User: The target is a putative 8.9 kDa secreted protein from Ixodes: MPSPVGVLYAAAVVVAFCHISDGSISRVAVPVKNGKCAYDGHLLSHNYALDRQSPCEKVICDTKQRVVYIGLCSPVANPENCEIRTREERYPYCCPQPYCGKP

The starting binder is a nanobody, numbered sequentially along its chain: EVQLLESGGGLVQPGGSLRLSCAASGRTISTYLLAWFRQAPGKERELVSEIKRDGSTNYADSVKGRFTISRDNSKNTLYLQMNSLKPEDTAVYYCNALTWRGGLFTSYWGQGTLVTVSS

Folding the sequences together gives this model.
């Protein structure tokens, strides 16, 4: 599956899927309660990676810096103006993707 | 792979101003989420301000309206303008660059520069 890009959509990637190799990032200061990051109703252990559907993001707690790191979806390249769709799954599969259902 | 070097710290009276600089080498700063953190003696390190790749900024409540983060991509340098300084702002200030690749966050830190606000 780590093959060249452009063959297929969801299956491709060596370590990650080719269409979601890099995303936008954000960082949010959070309270640390009992050794856990308190973020948006979640209590996360240090270095725990939470993959969310709504919002579509990956969240990683850093209790030492008292922040969470947030990985967001990459901007969608859509030069053919295809329909943009999302899936009801956790990050990264919930990220918007173009669906160009032509042969 | 990016190296960060802070400067501009020093002793200043309450109400004074300082401008911190963070010179980057090895990689251009335009590809990172950039931030200033600080750590006062005996306290935990805290996020002070950040500037995202798109130029949007965020500030800790304790510094809003007094501190301004900015960057100059042509000089590969991040800045923190600190106005109306208070004794509570006394800390070592650290420059931080964060990147996200392949599902991994990687964080790079400078050595820190000391700011002392003392009457």
């Amino acid at each position: 599956m780590p093959s060249p890009v452009g063959v297929l959509y969801a299956a491709a990637v060596v370590v990650a899927f080719c269409h979601i190799s890099d995303g936008s990032i954000s960082r949010v200061a959070v309270p640390v309660k009992n050794g856990k990051c308190a973020y948006d109703g979640h209590l996360l252990s240090h270095n725990y990676a939470l993959d969310r559907q709504s919002p579509c993001e990956k969240v990683i707690c850093d209790t030492k810096q008292r922040v969470v790191y947030i990985g967001l979806c990459s901007p969608v390249a859509n030069p053919e103006n295809c329909e943009i769709r999302t899936r009801e799954e956790r990050y990264p599969y919930c990220c918007p993707q173009p669906y160009c259902g032509k042969p | 792979e990016v190296q960060l070097l802070e400067s501009g710290g020093g002793l200043v009276q309450p109400g004074g101003s300082l401008r911190l600089s963070c010179a980057a080498s090895g990689r251009t700063i335009s590809t990172y989420l950039l931030a200033w953190f600080r750590q006062a003696p005996g306290k935990e390190r805290e996020l002070v301000s950040e500037i995202k790749r798109d130029g949007s900024t965020n500030y800790a409540d304790s510094v809003k309206g007094r501190f301004t983060i900015s960057r100059d991509n042509s000089k590969n340098t991040l800045y923190l303008q600190m106005n109306s300084l208070k004794p509570e702002d006394t800390a070592v200030y650290y420059c931080n660059a964060l990147t996200w690749r392949g599902g991994l966050f990687t964080s790079y830190w400078g050595q820190g520069t000391l700011v002392t606000v003392s009457s």

Every structure and effect on binding here comes from computation, not experiment.

The first trial makes T99H and W100F in the binder's CDR3. Thr99 grazes target Ile25, while Trp100 rests against target Ile25, Lys58, Gly71 and Tyr91. Does the pair weaken the predicted interaction?

Reply: No, the predicted interaction tightens, and this variant becomes the current lead. His99 and binder Thr31 hydrogen-bond to target Asp22. Phe100 keeps the tryptophan's partners and adds a backbone-to-backbone hydrogen bond with target Gly23. The smaller ring may let the loop settle closer, though neither edit can be credited alone.

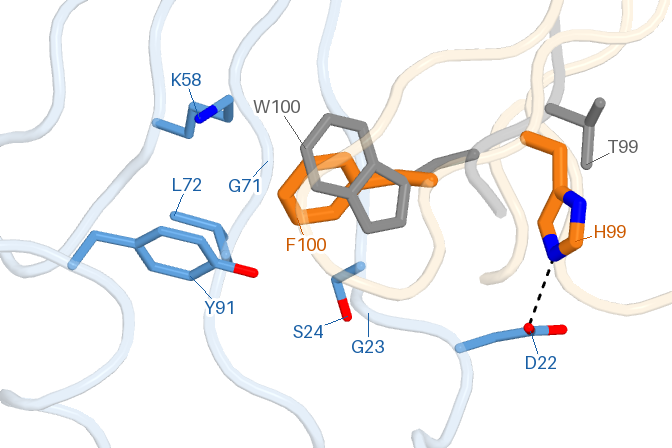
T99H and W100F near target Asp22, Gly23 and Tyr91, with old side chains gray, new ones orange and target residues blue. Throughout, dashed lines are the polar contacts of just the one model drawn; only those that persist from model to model count as bonds in the text.

User: Next come A35R in CDR1 and L98F in CDR3. Ala35 brushes target Arg27, and Leu98 lies against target Ile25 and Tyr69. Say what they do to the modelled interaction.

Reply: They loosen it greatly in the prediction, leaving no reliable placement for the binder. Arginine could repel target Arg27, and phenylalanine could crowd the leucine's space; either might be responsible.

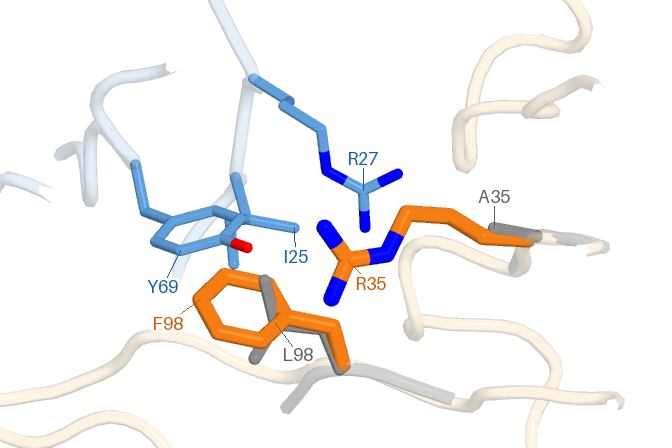
A35R and L98F, overlaid on the earlier pose, near target Ile25, Arg27 and Tyr69.

User: L33V changes a CDR1 leucine that contacts target Ile25, Ser26 and Arg27. True or false: this variant is predicted to bind less tightly than the current lead.

Reply: True, predicted binding is weaker, and the pose is uncertain. Valine is also hydrophobic, but may be too short to reach that target strand.

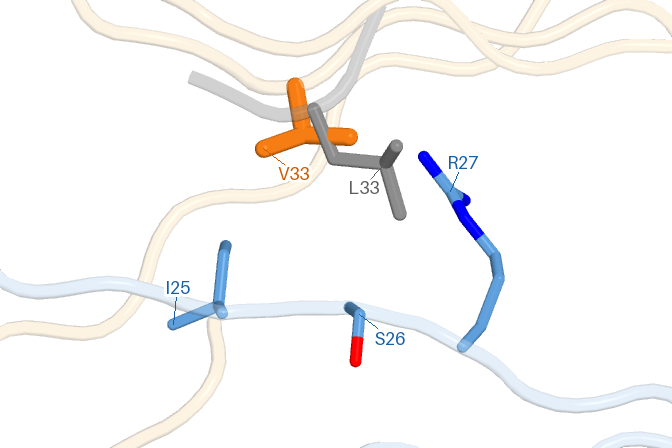
L33V beside target Ile25, Ser26 and Arg27.

User: F100S replaces the binder ring that meets target Gly23, Ile25, Lys58, Gly71 and Tyr91. Does it weaken the computed interaction?

Reply: Yes, the computed interaction weakens sharply, and no dependable pose emerges. A small polar side chain presumably leaves the surface beneath the ring uncovered.

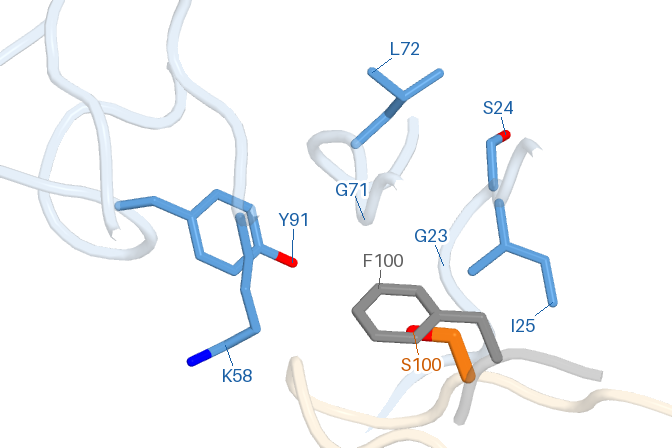
F100S among target Gly23, Ile25, Lys58, Gly71 and Tyr91.

User: F100Y adds a hydroxyl to that same ring, with its contacts from target Gly23 to Tyr91. Say what this does to the predicted interaction.

Reply: It loosens the predicted interaction and leaves the binding arrangement in doubt. Since tryptophan fitted here, size alone is an unlikely cause. The hydroxyl may be buried without a hydrogen-bonding partner.

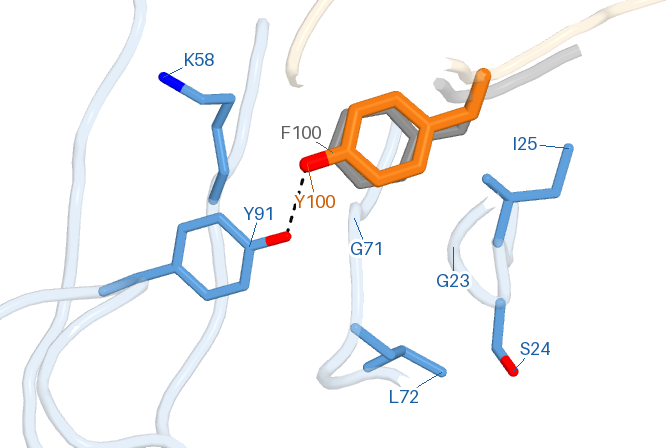
F100Y near target Ile25, Lys58, Gly71 and Tyr91.

User: Now take R53K in CDR2 with S107F in CDR3. Arg53 skims target Asp22, Gly23 and Ser24, and Ser107 has no lasting target contact. True or false: this variant is expected to bind less tightly than the current lead.

Reply: False; it is expected to bind much more tightly, and both edits carry forward. Phe107 lies against target Tyr69, while Lys53 makes no steady contact and binder Lys52 eases off target Ser26. The added aromatic packing is the likelier explanation, although the edits come together.

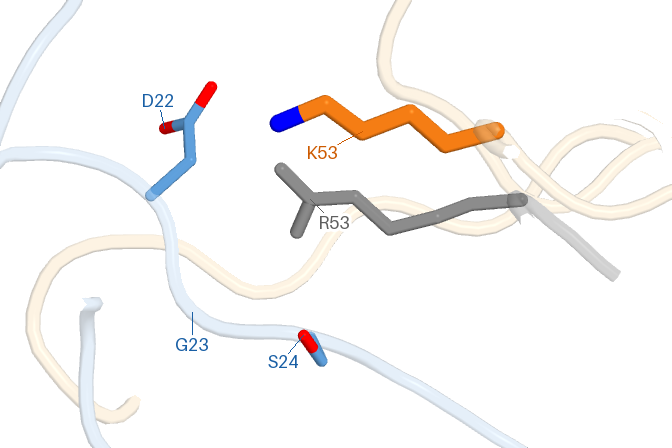
R53K beside target Asp22, Gly23 and Ser24.

User: F105W and F107Y both change CDR3 rings. Phe105 covers target Ile25, Lys58, Ile60, Tyr69, Ile70 and Gly71, and Phe107 meets target Tyr69. Do they weaken the modelled interaction?

Reply: Yes, the modelled interaction is far weaker, with no trustworthy pose. Tryptophan may overfill a closely fitted site, or the new hydroxyl may be unwelcome; this trial cannot separate them.

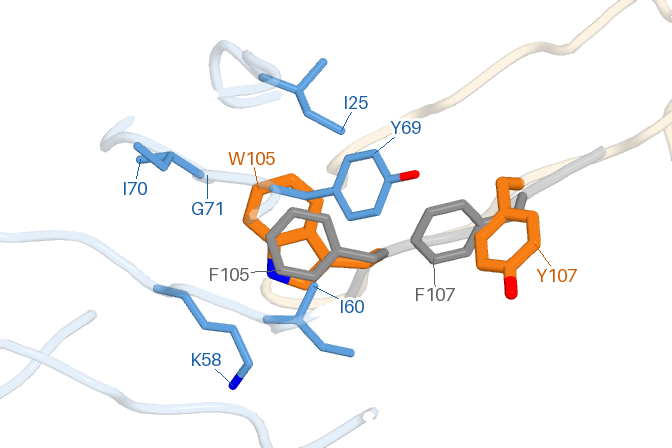
F105W and F107Y, overlaid on the earlier pose, near target Ile25, Ile60 and Tyr69.

User: The next CDR3 pair is F100L and L104R. Phe100 still spans target Gly23, Ile25, Lys58, Gly71 and Tyr91, whereas Leu104 has no regular partner. Say what they do to the computed interaction.

Reply: They loosen the computed interaction considerably. Leu100 retains only target Ile25, losing the backbone bond to Gly23, and Arg104 finds no partner. Binder His99 also loses its bond to target Asp22, and Phe105 leaves target Ile70. A branched chain probably substitutes poorly for the flat ring, though the arginine may contribute.

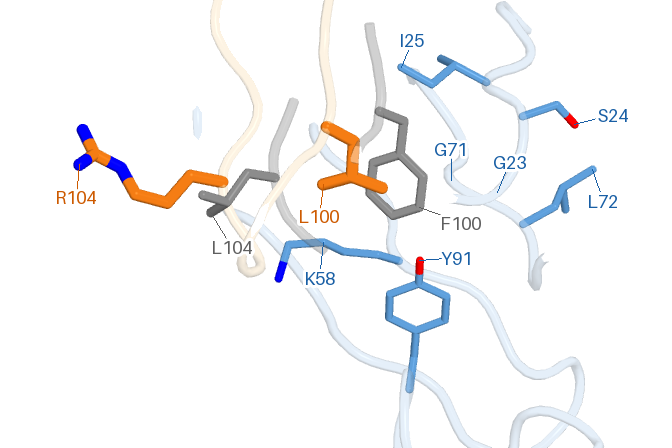
F100L and L104R, with target Gly23, Ile25, Lys58 and Tyr91.

User: F100Y returns, now on the lead carrying Lys53 and Phe107, where Phe100 has those same target partners. True or false: the variant is predicted to bind less tightly than the current lead.

Reply: True, predicted binding is much weaker, and again the binder cannot be placed reliably. A loss in both backgrounds suggests that the site itself disfavors the hydroxyl.

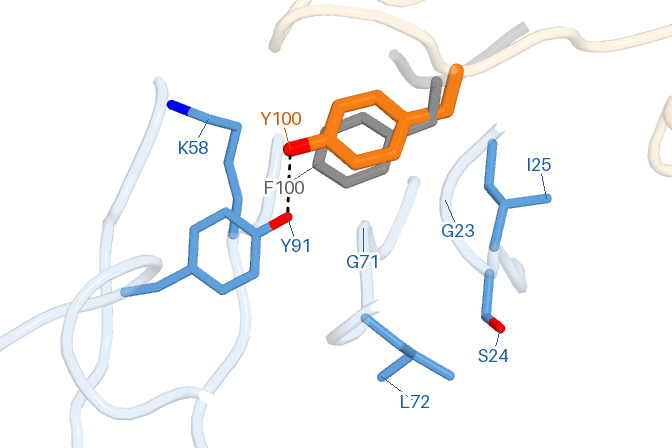
F100Y near target Gly23, Ile25, Gly71 and Tyr91.

User: Consider L98I with F100A. Binder Leu98 touches target Ile25 and Tyr69, and Phe100 reaches from target Gly23 and Ile25 to Lys58, Gly71 and Tyr91. Do these edits weaken the predicted interaction?

Reply: Yes, the predicted interaction weakens. Ile98 keeps both partners, and binder Lys53 gains a hydrogen bond to the backbone of target Asp22. Ala100 preserves the Gly23 bond and Ile25 contact but misses Lys58, Gly71 and Tyr91, which probably accounts for the loss. The surviving backbone bond may explain why the drop is milder than with serine or leucine.

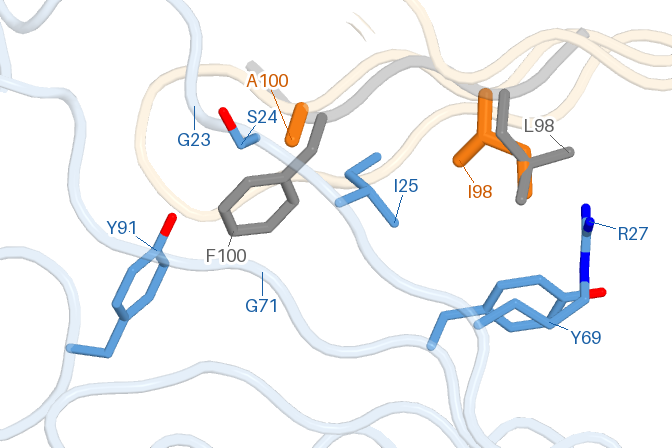
L98I and F100A near target Gly23, Ile25, Tyr69 and Tyr91.

User: K52Y replaces a CDR2 lysine that only grazes target Ser26. Say what it does to the modelled interaction.

Reply: It tightens the modelled interaction, giving a new current lead. Tyr52 settles against target Ser26 and hydrogen-bonds to the backbone of target Arg27, while binder His99 loses its bond to Asp22. Tyrosine seems suited to this strand, offering a ring for packing and a hydroxyl for the exposed backbone.

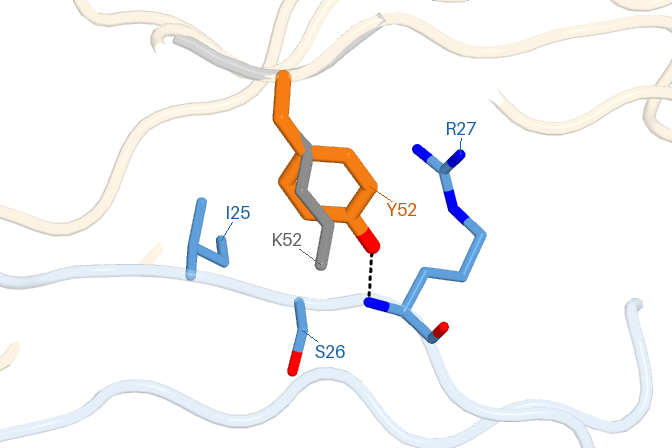
K52Y beside target Ile25, Ser26 and Arg27, with the earlier binder overlaid on the new pose.

User: G103V comes with F107Y, both in CDR3. Gly103 lightly touches target Lys58 and Tyr91, and Phe107 rests on target Tyr69. True or false: this variant is expected to bind less tightly than the current lead.

Reply: True, expected binding falls steeply, and the pose is unresolved. Valine could strain a loop that needs glycine's flexibility. Both variants with Tyr107 fare badly, but each carries another edit, so its role remains uncertain.

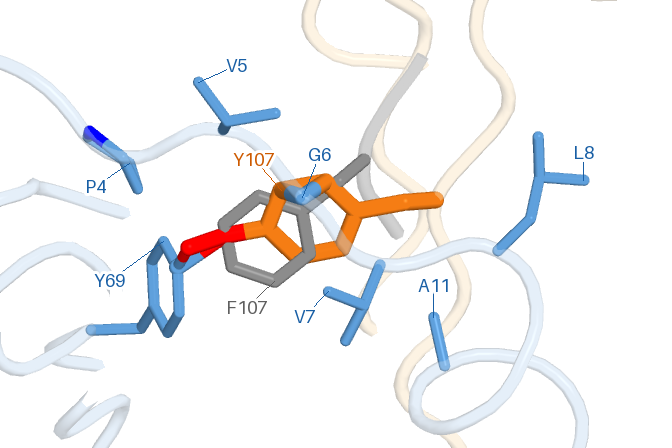
F107Y near target Val5, Val7, Leu8 and Tyr69.

User: Next are Y52L and L98K. Binder Tyr52 engages target Ser26 and the Arg27 backbone, while Leu98 contacts target Ile25 and Tyr69. Do they weaken the computed interaction?

Reply: Yes, the computed interaction weakens greatly. Leu52 has no steady contact, Lys98 keeps only Tyr69, and binder Leu33, Phe37 and Asn96 lose contacts with target Arg27. Bonds gained from binder His99 to Asp22 and Gly103 to Lys58 do not compensate. Losing the tyrosine's bond and placing a positive charge near Arg27 could both hurt.

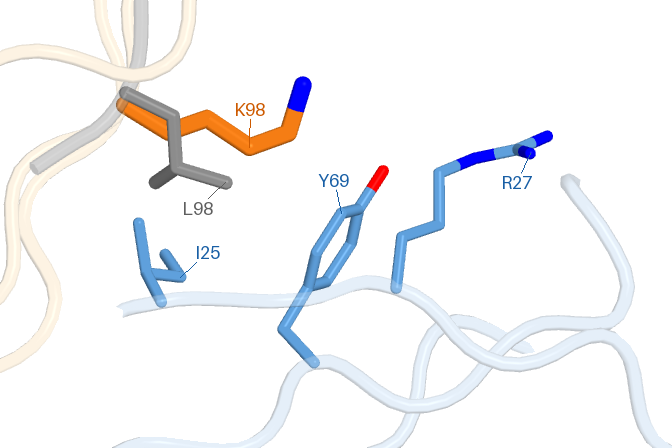
L98K near target Ile25, Arg27 and Tyr69.

User: F107L alone changes the binder ring resting on target Tyr69. Say what it does to the predicted interaction.

Reply: It loosens the predicted interaction. Leu107 still reaches Tyr69, but the binder shifts. Its framework gains a salt bridge from Glu44 to target Arg66 and trades contacts at target Gln65, while Tyr52 loses its bond to the Arg27 backbone. An aromatic ring appears to hold the pose better than leucine does.

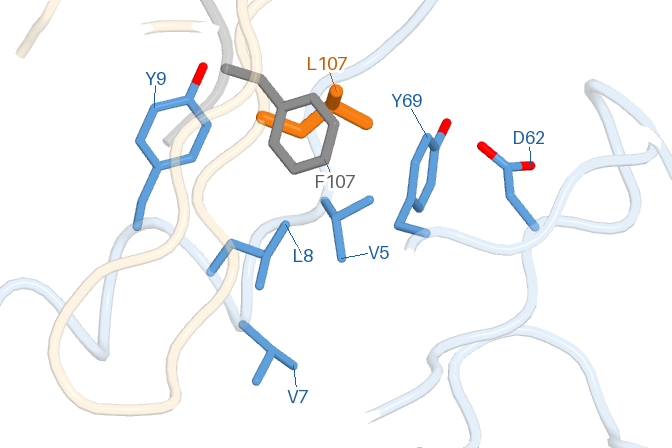
F107L near target Val7, Leu8 and Tyr69.

User: H99V replaces a CDR3 histidine that now just brushes target Ile25. True or false: this variant is predicted to bind less tightly than the current lead.

Reply: False; it is predicted to bind more tightly and becomes the current lead. Val99 nestles against target Asp22. Histidine had already lost its hydrogen bond there, so a compact side chain may simply fit better.

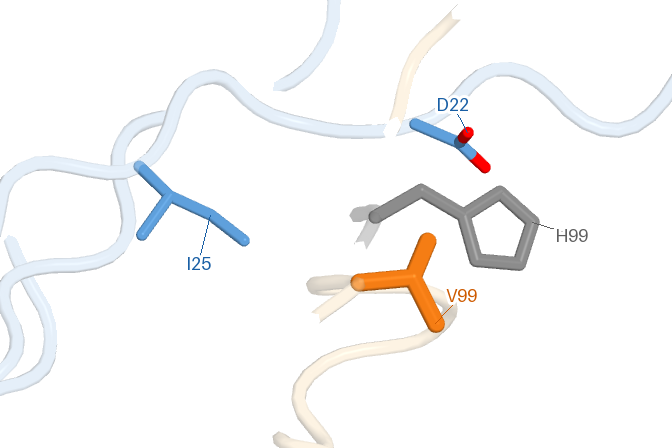
H99V beside target Asp22 and Ile25.

User: N96D and R101Y are both in CDR3. Asn96 only skims target Arg27, while Arg101 touches target Ile20 and forms a salt bridge with target Asp22. Does the pair weaken the modelled interaction?

Reply: Yes, the modelled interaction weakens. Asp96 gains a salt bridge to Arg27, but Tyr101 has no stable contact and the pose shifts. Although binder Lys53 now touches Asp22, Thr31 and Val99 lose it, and Phe100 loses its bond to Gly23. Arg101 probably helps anchor that target loop, though the new bridge could also drive the shift.

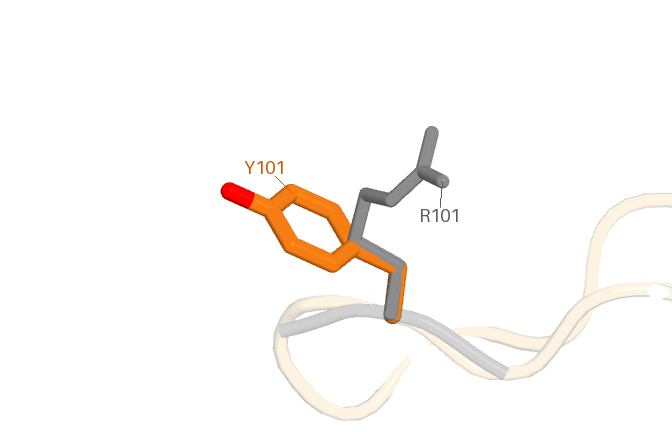
R101Y, with the earlier binder overlaid on the new pose and no target residue close enough to draw.

User: L98Y changes the binder leucine lying against target Ile25 and Tyr69. Say what it does to the computed interaction.

Reply: It loosens the computed interaction severely, leaving no credible pose. Together with the earlier variant containing Phe98, this suggests too little room for an aromatic ring.

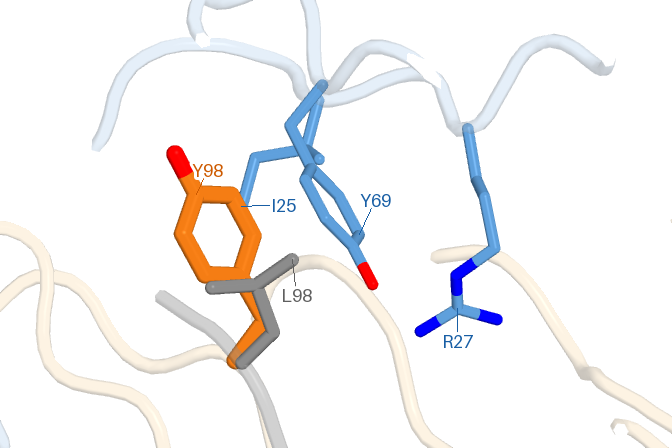
L98Y, overlaid on the earlier pose, near target Ile25, Arg27 and Tyr69.

User: V99F replaces the binder valine beside target Asp22. True or false: this variant is expected to bind less tightly than the current lead.

Reply: True, expected binding is weaker. Phe99 still touches Asp22, and binder Leu33 even gains contact with target Ser26, so the contacts do not explain the loss.

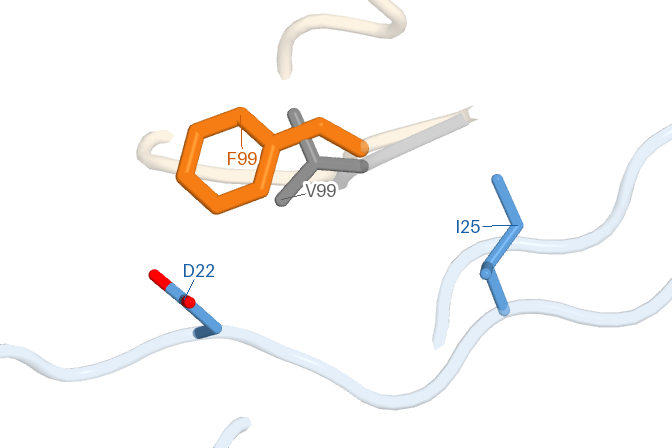
V99F beside target Asp22 and Ile25.

User: Take F100K with L104S. Binder Phe100 bonds to target Gly23 and covers Ile25, Lys58, Gly71 and Tyr91, while Leu104 has no steady partner. Do they weaken the predicted interaction?

Reply: Yes, the predicted interaction weakens drastically, and the binder's position is uncertain. Lysine removes the ring and may be repelled by target Lys58, though the serine's effect cannot be separated.

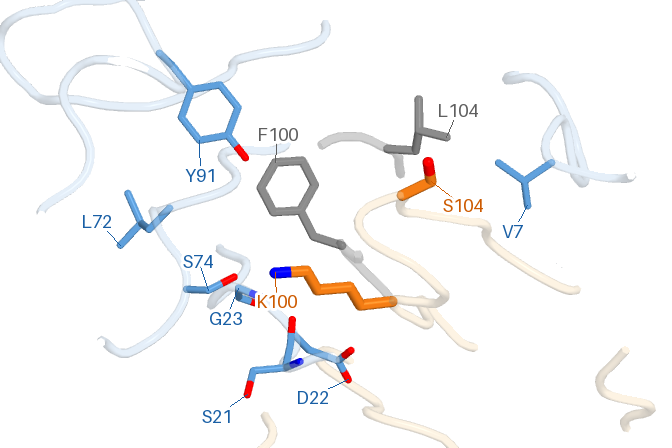
F100K and L104S, overlaid on the earlier pose, near target Asp22, Gly23 and Tyr91.

User: Which design is best overall, and what does this target want from a binder?

Reply: The best carries K52Y, R53K, T99V (by way of histidine), W100F and S107F. It is predicted to bind far better than the starting design, with a confidently modelled interface: EVQLLESGGGLVQPGGSLRLSCAASGRTISTYLLAWFRQAPGKERELVSEIYKDGSTNYADSVKGRFTISRDNSKNTLYLQMNSLKPEDTAVYYCNALVFRGGLFTFYWGQGTLVTVSS

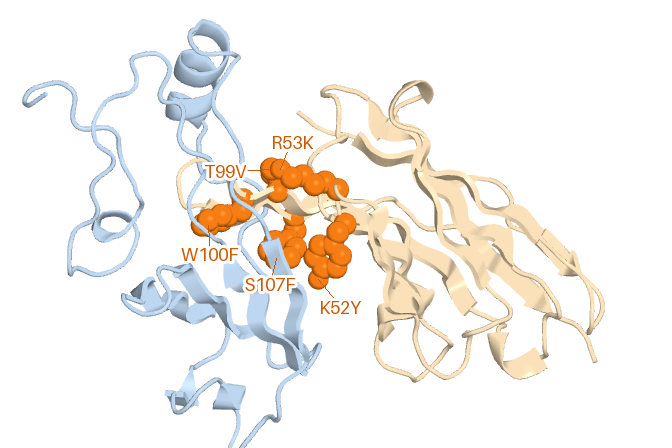
The final complex, with the target pale blue, the binder pale orange and side chains that differ from the start as orange spheres.

The predictions favor a hydrophobic CDR3 spread over the target's strands around Ile25 and Tyr69. Binder position 100 does best with phenylalanine, which reaches target Lys58, Gly71 and Tyr91 while its backbone bonds to Gly23. Phe105 covers the neighboring surface, and Phe107 and Leu98 meet target Tyr69.

Around that core, the models favor binder Leu33 against target Ile25 and Arg27, Tyr52 bonded to the Arg27 backbone, and compact Val99 beside target Asp22. The best design also keeps complementary charges, pairing binder Glu50 with Arg27 and Arg101 with Asp22.

The predictions argue against tyrosine or nonaromatic residues at binder position 100, rings at 98, phenylalanine at 99, valine at 33 and leucine at 107. Arg35, Lys98, Val103, Trp105, Tyr107 and the loss of Arg101 also look unfavorable, though each appears only alongside another edit.